The target is LptC from a Poribacteria bacterium, a periplasmic component of the machinery that exports lipopolysaccharide. The sequence used here may be just one domain of the protein.

Target sequence: MDAPEVEEALRRLLILSLIALHFIGCSNEKIRSPSESERKLNYQLWGFSAEHRRDGRLRWRVRGRKAVFLKDGRVKITDPLLVIFDMGEKAAVIKGEEGEVDQNREDVKITGEVEGISRKGRFYTQEVIWRDSQGKLFAPGEVKVVKGKSRVWGRKMISDPNMKFIELKEVKFNVRSEDEKHVEELPPTPED

The site centres on the target's strand residues from Gln44 to Arg53. Nearby lie Phe69 on another strand, Tyr43 and Arg105 in loops, and the helical Ser37 and Glu38.

The starting design is a 63-residue minibinder: QQVVVVVVVRPTDDDERTVTVSIVIKDKNGNPVFIIRGQMKVESPSDRRAAALILVKLSRQQQ

A model of the two together, with the target as the first chain:
Amino acid sequence: MDAPEVEEALRRLLILSLIALHFIGCSNEKIRSPSESERKLNYQLWGFSAEHRRDGRLRWRVRGRKAVFLKDGRVKITDPLLVIFDMGEKAAVIKGEEGEVDQNREDVKITGEVEGISRKGRFYTQEVIWRDSQGKLFAPGEVKVVKGKSRVWGRKMISDPNMKFIELKEVKFNVRSEDEKHVEELPPTPED
Amino acid sequence: QQVVVVVVVRPTDDDERTVTVSIVIKDKNGNPVFIIRGQMKVESPSDRRAAALILVKLSRQQQ
Repeated sequence: MDAPEVEEALRRLLILSLIALHFIGCSNEKIRSPSESERKLNYQLWGFSAEHRRDGRLRWRVRGRKAVFLKDGRVKITDPLLVIFDMGEKAAVIKGEEGEVDQNREDVKITGEVEGISRKGRFYTQEVIWRDSQGKLFAPGEVKVVKGKSRVWGRKMISDPNMKFIELKEVKFNVRSEDEKHVEELPPTPED
Repeated sequence: QQVVVVVVVRPTDDDERTVTVSIVIKDKNGNPVFIIRGQMKVESPSDRRAAALILVKLSRQQQ
């Protein structure tokens, strides 16, 4: 769909909206009283999808069962599926319970039982942020990284979308040792 | 910075209560930079017009 056809549709849509407001809107057309529910957050789309392009290239696409447009310009997404592209190829697919597109429509945050699958590995976390201008994934909390048969736990992951270069801080190993069993056999607490 | 926002709202099939929404945000050169699609359920024809107007406003609030 070319820009002229889309722009003409916008004009018609805007004119229809203005005419409708003129017609009856001055007396009856109130924005529905936003109640205590999610509907007072206003505008919901179902079967939602969005894509971000930069320099004519598709950078990411997100889909969700439902999206809510917030007044501050953020878009909150239920059951998000984010696809990140690198050089025209799928680099990562990330899903979670909730998503959020930032006010600038460049970054996407996925939260809740997050699973990311890339060409070079997988990661599991509770929150991940795609920062499109940097071309990096950021997971600020604990992360499990799986590459082949290797499993690594850490925090504050920074990675390219293909998981070629992964930075982890505060690396933790899940080590079960005799020391842990020893601790379970603590002597009785003295009484006063 | 010039940003063109295009919003299209169409009835889905013959169901006046379900509309298809498309939003295209373009840069100053006419290249799409953000595209949104979805369906919206409206309770009345006035809700459809109000929803379209508000989507245009929300799409323009970005810098």

Its third strand pairs with the target through backbone hydrogen bonds from binder residues 33, 35, 37 and 39, while its helix lies against the target's Tyr43 and Phe69. Every structure and outcome here is a computed prediction, and nothing was measured. All replacements are in the binder, and each variant is built on the running best and compared with it.

## Position 34

What does Phe34→Asn do? It is predicted to be tolerated, leaving the starting design as the running best. The phenylalanine rests among the target's Ala50, Glu51, His52, Trp60, Val101 and Arg105. Asparagine gives up most of that packing, but hydrogen-bonds to His52 and to the backbone of Glu51 and Arg105. The polar bonds seem to make up for the lost ring.

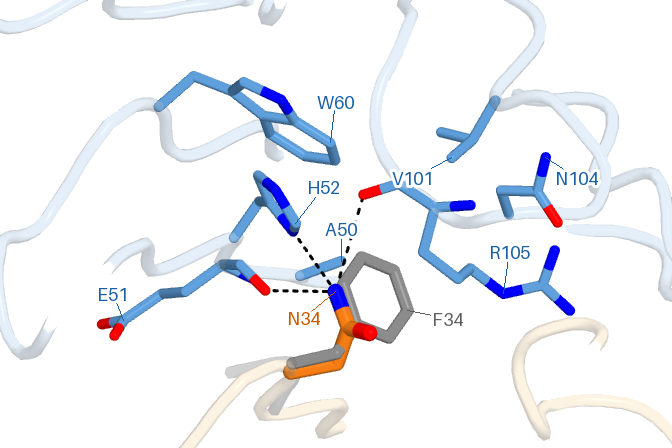
Phe34→Asn near the target's His52, Trp60 and Arg105, with the old side chain in gray, the new one in orange and target residues in blue. Only one of the repeated predictions is pictured each time, with dashes for its possible hydrogen bonds; the text follows the consensus of the predictions, so the two can differ.

## Loop, strand and helix

How does Pro32→Ala + Ile35→Met + Leu55→Lys + Leu58→Val fare? Predicted affinity falls, and the binder adopts a different pose. Positions 32 and 35 behave much as before, so suspicion rests on the helix. Lys55 loses leucine's contact with the target's Phe69, and Val58 leaves the target's Tyr43, Phe69 and Lys71 for its Ile24.

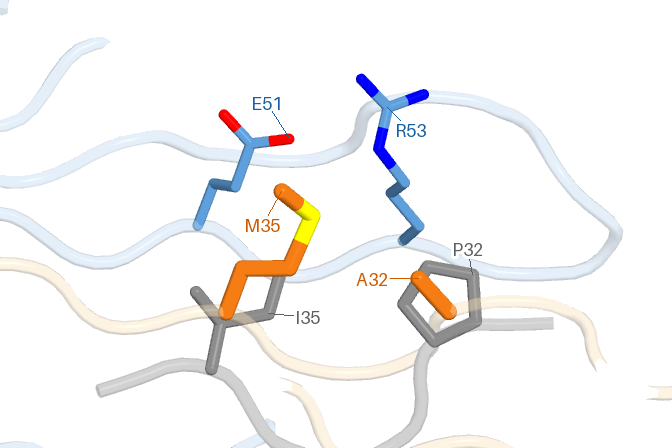
Ile35→Met and Pro32→Ala by the target's Glu51 and Arg53, with the old binder laid onto the new pose.

## Three hydrophobic exchanges

What comes of Val6→Phe + Val33→Ile + Leu55→Ile? Predicted affinity holds about level. Position 6 stays clear of the target, and Ile33 keeps valine's backbone bonds to the target's His52 and Arg53. As the binder shifts, Ile55 meets the target's Leu45 instead of Phe69, exchanging one hydrophobic partner for another.

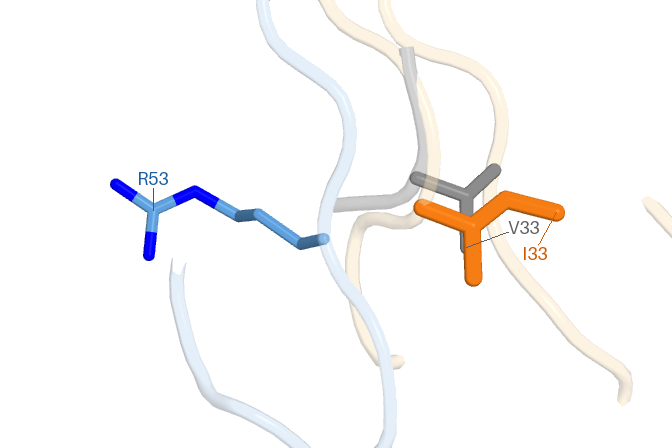
Val33→Ile beside the target's Arg53, with the old binder laid onto the new pose.

## A ring at position 36

Does Ile36→Phe + Ser46→Glu + Ser59→Leu + Gln62→Lys make a difference? The set is predicted to be tolerated, without displacing the running best. Phe36 keeps isoleucine's contacts with the target's Phe48 and Phe69 and also reaches Arg105. Leu59 trades a hydrogen bond to the target's Arg105 for contact with Phe69, which the binder's Leu58 loses. Lys62 drops glutamine's bonds to the target backbone, and position 46 stays out of contact. Gains and losses may simply cancel.

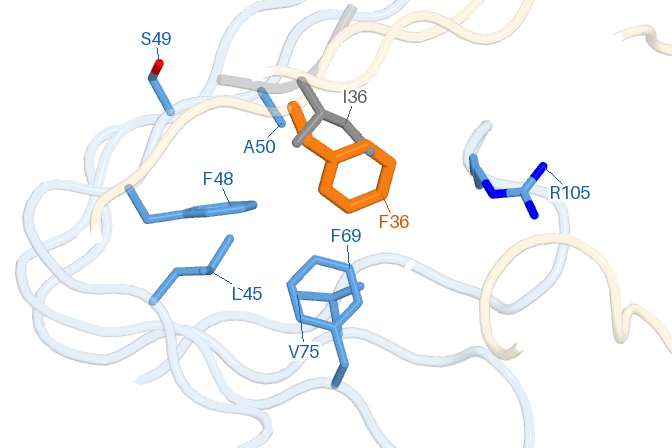
Ile36→Phe among target residues including Phe48, Phe69 and Arg105.

## Position 37

What about Arg37→Lys alone? Predicted affinity is essentially unchanged. Both residues bond to the target's Ser49 through the backbone, an interaction that needs no particular side chain here.

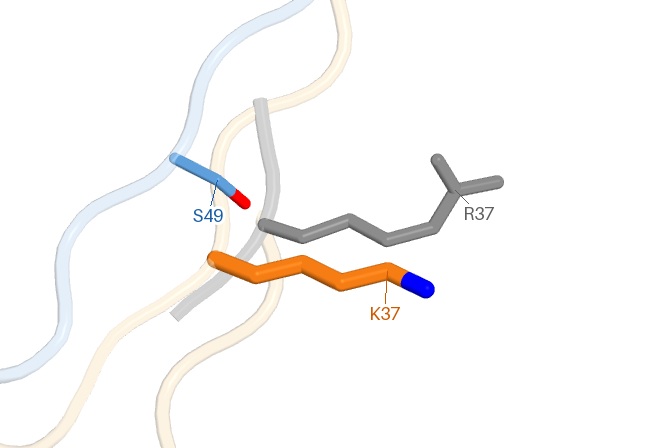
Arg37→Lys next to the target's Ser49.

## Proline in the third strand

What happens with Val9→Leu + Phe34→Pro + Ser46→Glu + Gln62→Arg? This variant is predicted to be severely damaging, and the model cannot place the binder reliably. Positions 9 and 46 had no lasting hold on the target, whereas Gln62 bonded to its backbone and Phe34 was well surrounded. Proline is the likeliest culprit, since it lacks an amide hydrogen and tends to distort strands, though it is not tested alone.

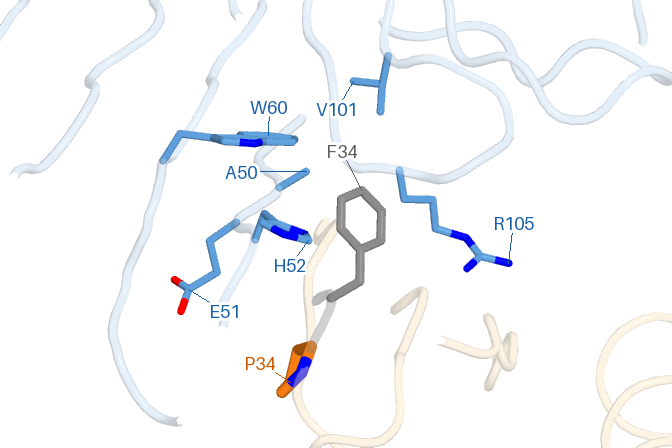
Phe34→Pro near the target's Glu51, His52 and Arg105, with the variant laid onto the earlier design's pose.

## An acid at position 34

Where does Val7→Ile + Lys26→Arg + Phe34→Glu + Val56→Ile lead? Predicted affinity drops. Glu34 forms a salt bridge with the target's Arg105 but loses the ring's other contacts, and the binder's Ile25, Ser59 and Gln62 all lose interactions with that arginine. The other replacements hardly meet the target. A charge pair may be too little compensation, especially without asparagine's hydrogen bonds.

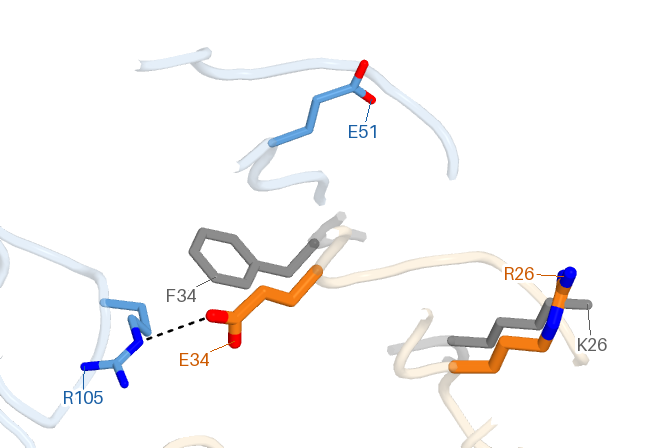
Phe34→Glu and Lys26→Arg, shown with the target's Glu51 and Arg105 and the old binder laid onto the new pose.

## Four charged side chains

How does the design respond to Ile25→Glu + Met40→Arg + Ser44→Glu + Ala52→Glu? The combination is predicted to be damaging. Glu25 turns packing against the target's Arg105 into a salt bridge, and Arg40 abandons the target's Leu45 to bond with the backbone of Gln44. Positions 44 and 52 remain out of contact. The binder's Leu55 also slips off the target's Phe69, so the new polar interactions may not repay the lost hydrophobic ones.

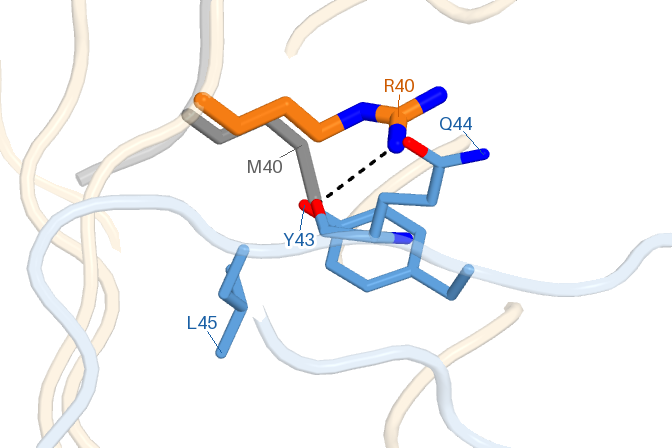
Met40→Arg by the target's Tyr43, Gln44 and Leu45, with the old binder laid onto the new pose.

## Positions 40, 49 and 56

What follows from Met40→Val + Arg49→Gln + Val56→Trp? Predicted affinity declines. Val40 still touches the target's Leu45, and neither helix position engages the target before or after. Yet the binder moves, pulling its Val21 off the target's Leu45 and its Leu58 off Phe69 and Lys71. The contacts do not reveal which replacement causes this.

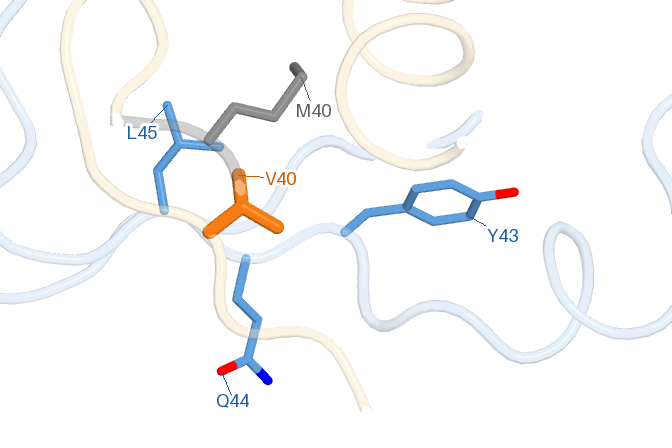
Met40→Val beside the target's Tyr43, Gln44 and Leu45.

## A ring at position 55

What is the effect of Gln1→Asp + Ile35→Lys + Leu55→Phe? Predicted affinity rises, and this variant becomes the running best. Where leucine touched only the target's Phe69, Phe55 spans both Leu45 and Phe69. Lys35 preserves the backbone pairing with the target's Glu51 but brings a positive charge near Arg53, and position 1 stays clear. The broader hydrophobic contact is a plausible source of the gain, although the three replacements arrive together.

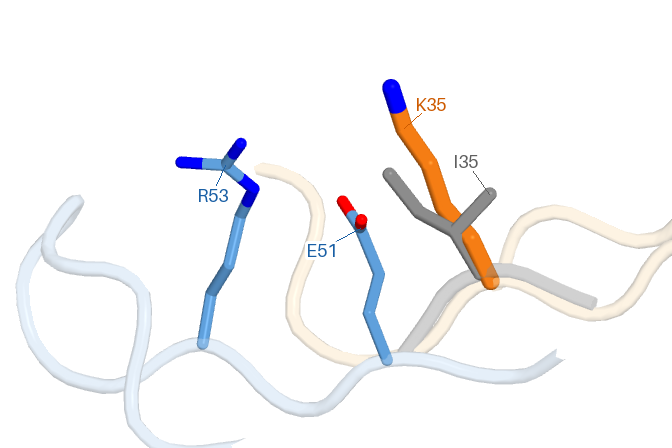
Ile35→Lys with the target's Glu51 and Arg53.

## Position 37 in a new setting

Does Arg37→Lys behave differently now? Again it is predicted to be tolerated, and the running best stands. The backbone bond to the target's Ser49 persists. A shift lets the binder's Leu58 backbone bond to the target's Arg105, with no clear benefit.

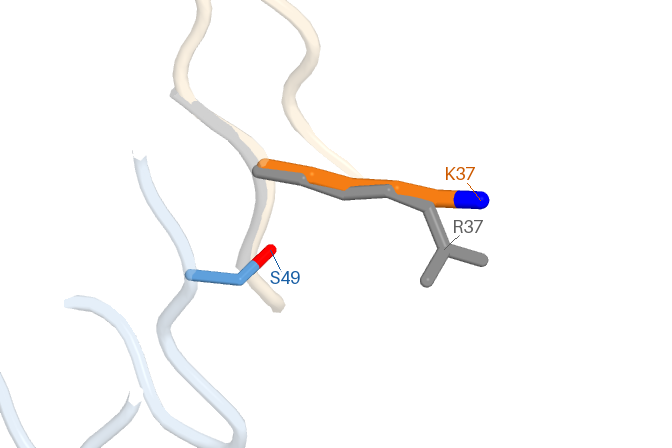
Arg37→Lys at the target's Ser49, with the old binder laid onto the new pose.

## Glycine in the helix

What does Ile54→Gly bring? It is predicted to be advantageous and is carried into the running best. Isoleucine lay against the target's Leu41 and Tyr43, while glycine only grazes Glu38 and Tyr43. The binder resettles so that its Phe55 reaches the target's Tyr43 and its Ala50 backbone bonds to the same residue. Glycine usually destabilizes helices, but here removing a side chain appears to make room for better contacts by its neighbours.

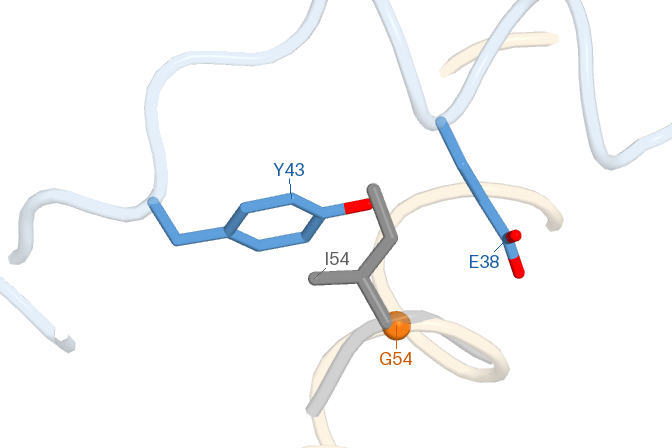
Ile54→Gly near the target's Glu38 and Tyr43, with the old binder laid onto the new pose.

## A charge at position 55

How does Phe55→Lys fare by itself? Predicted affinity falls sharply, and the binder takes up another pose. The ring touched the target's Tyr43, Leu45 and Phe69, whereas lysine keeps no lasting contact. A charged side chain seems ill suited to this hydrophobic patch, which also fits the earlier variant containing Leu55→Lys.

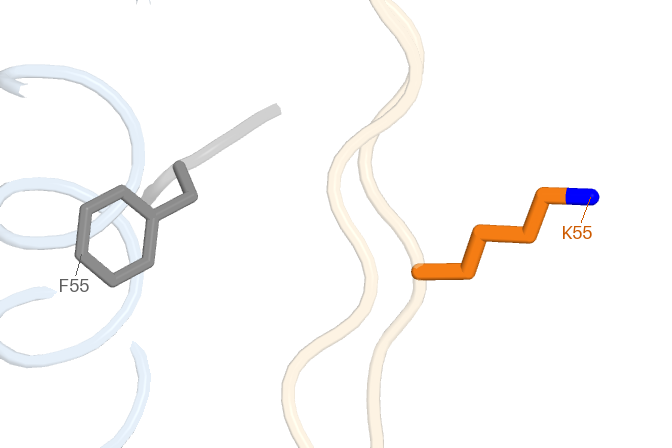
Phe55→Lys, with the old binder laid onto the new pose and no target residue near enough to draw.

## Positions 34, 35, 37 and 59

What do Phe34→Asn + Lys35→Thr + Arg37→Lys + Ser59→Leu do together? Predicted affinity rises, making this the running best. Asn34 again trades broad packing for hydrogen bonds to the target's Glu51, His52 and Arg105. Thr35 and Lys37 maintain the strand pairing, and threonine removes the positive charge beside the target's Arg53. Leu59 adds contact with the target's Phe69 while keeping the backbone bond to Arg105.

Asn34 and Lys37 were each neutral alone, and Leu59 appeared in a neutral variant. Relief of charge repulsion may therefore contribute, but no single replacement can claim the gain.

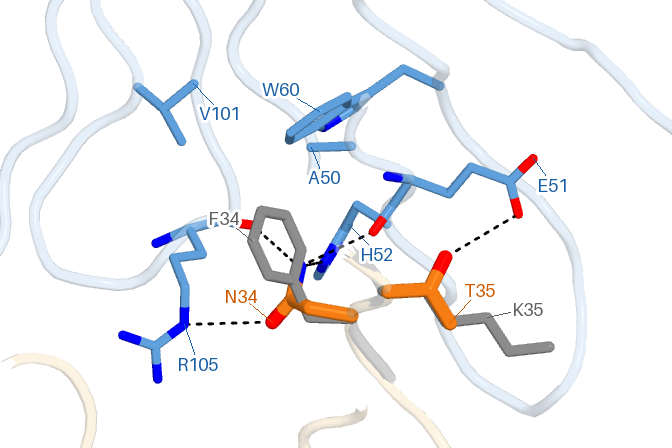
Phe34→Asn and Lys35→Thr among target residues including Glu51, His52 and Arg105.

## Positions 36, 50 and 62

What results from Ile36→Thr + Ala50→Leu + Gln62→Met? The set is predicted to be highly damaging. The smaller, more polar Thr36 keeps the target's Phe69 but loses Phe48, and Leu50 loses alanine's contact with the target's Ser37. The binder's Asn34 also gives up its bond to the target's Glu51 backbone. Met62 makes more contact than glutamine did, meeting the target's Gly73 and Arg105, but apparently cannot offset these losses.

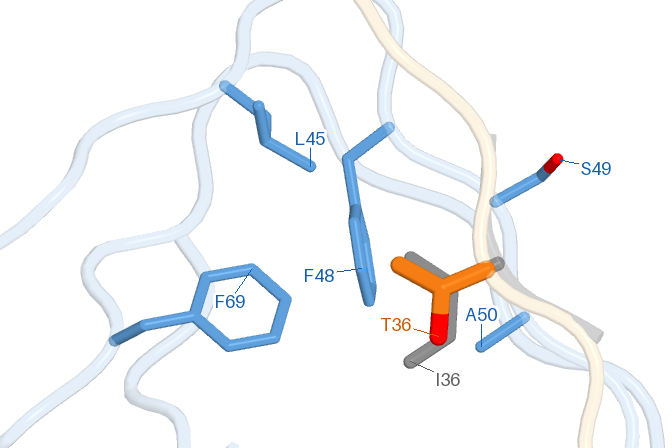
Ile36→Thr among target residues including Phe48 and Phe69.

## What the target wants

The best design overall carries Gln1→Asp + Phe34→Asn + Ile35→Thr + Arg37→Lys + Ile54→Gly + Leu55→Phe + Ser59→Leu. It is predicted to bind far better than the start, with a confidently modelled interface.

Final sequence: DQVVVVVVVRPTDDDERTVTVSIVIKDKNGNPVNTIKGQMKVESPSDRRAAALGFVKLLRQQQ

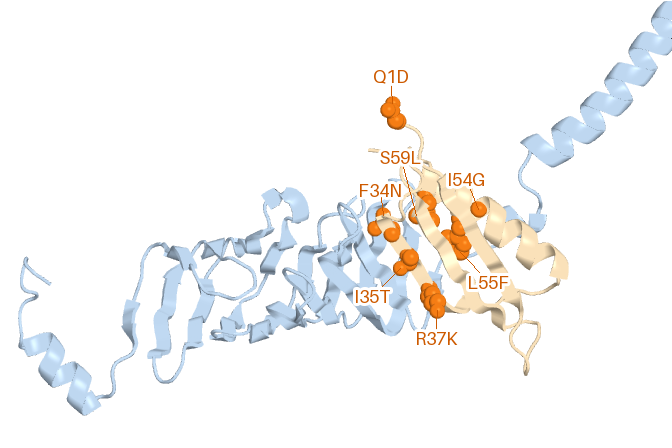
The final complex, with the target in pale blue, the binder in pale orange and side chains that differ from the start as orange spheres.

The predictions favor an unbroken binder strand whose residues 33, 35, 37 and 39 pair with the target's Arg53, Glu51, Ser49 and Trp46. The side chains at 33, 35 and 37 can vary, though a neutral one at 35 may sit better near the target's Arg53. Position 34 accepts either phenylalanine or hydrogen-bonding asparagine.

They also favor hydrophobic cover for the target's Tyr43, Leu45, Phe48 and Phe69. The clearest case is binder position 55, where phenylalanine is helped by glycine at 54. Isoleucine or phenylalanine at 36, methionine at 40 and leucines at 58 and 59 complete that cover.

Above all, the predictions argue against lysine at 55. Less certainly, since these changes came in groups, they discourage proline at 34, threonine at 36, a bulkier residue at 50, and giving up packing at 25 or 34 for a salt bridge to the target's Arg105.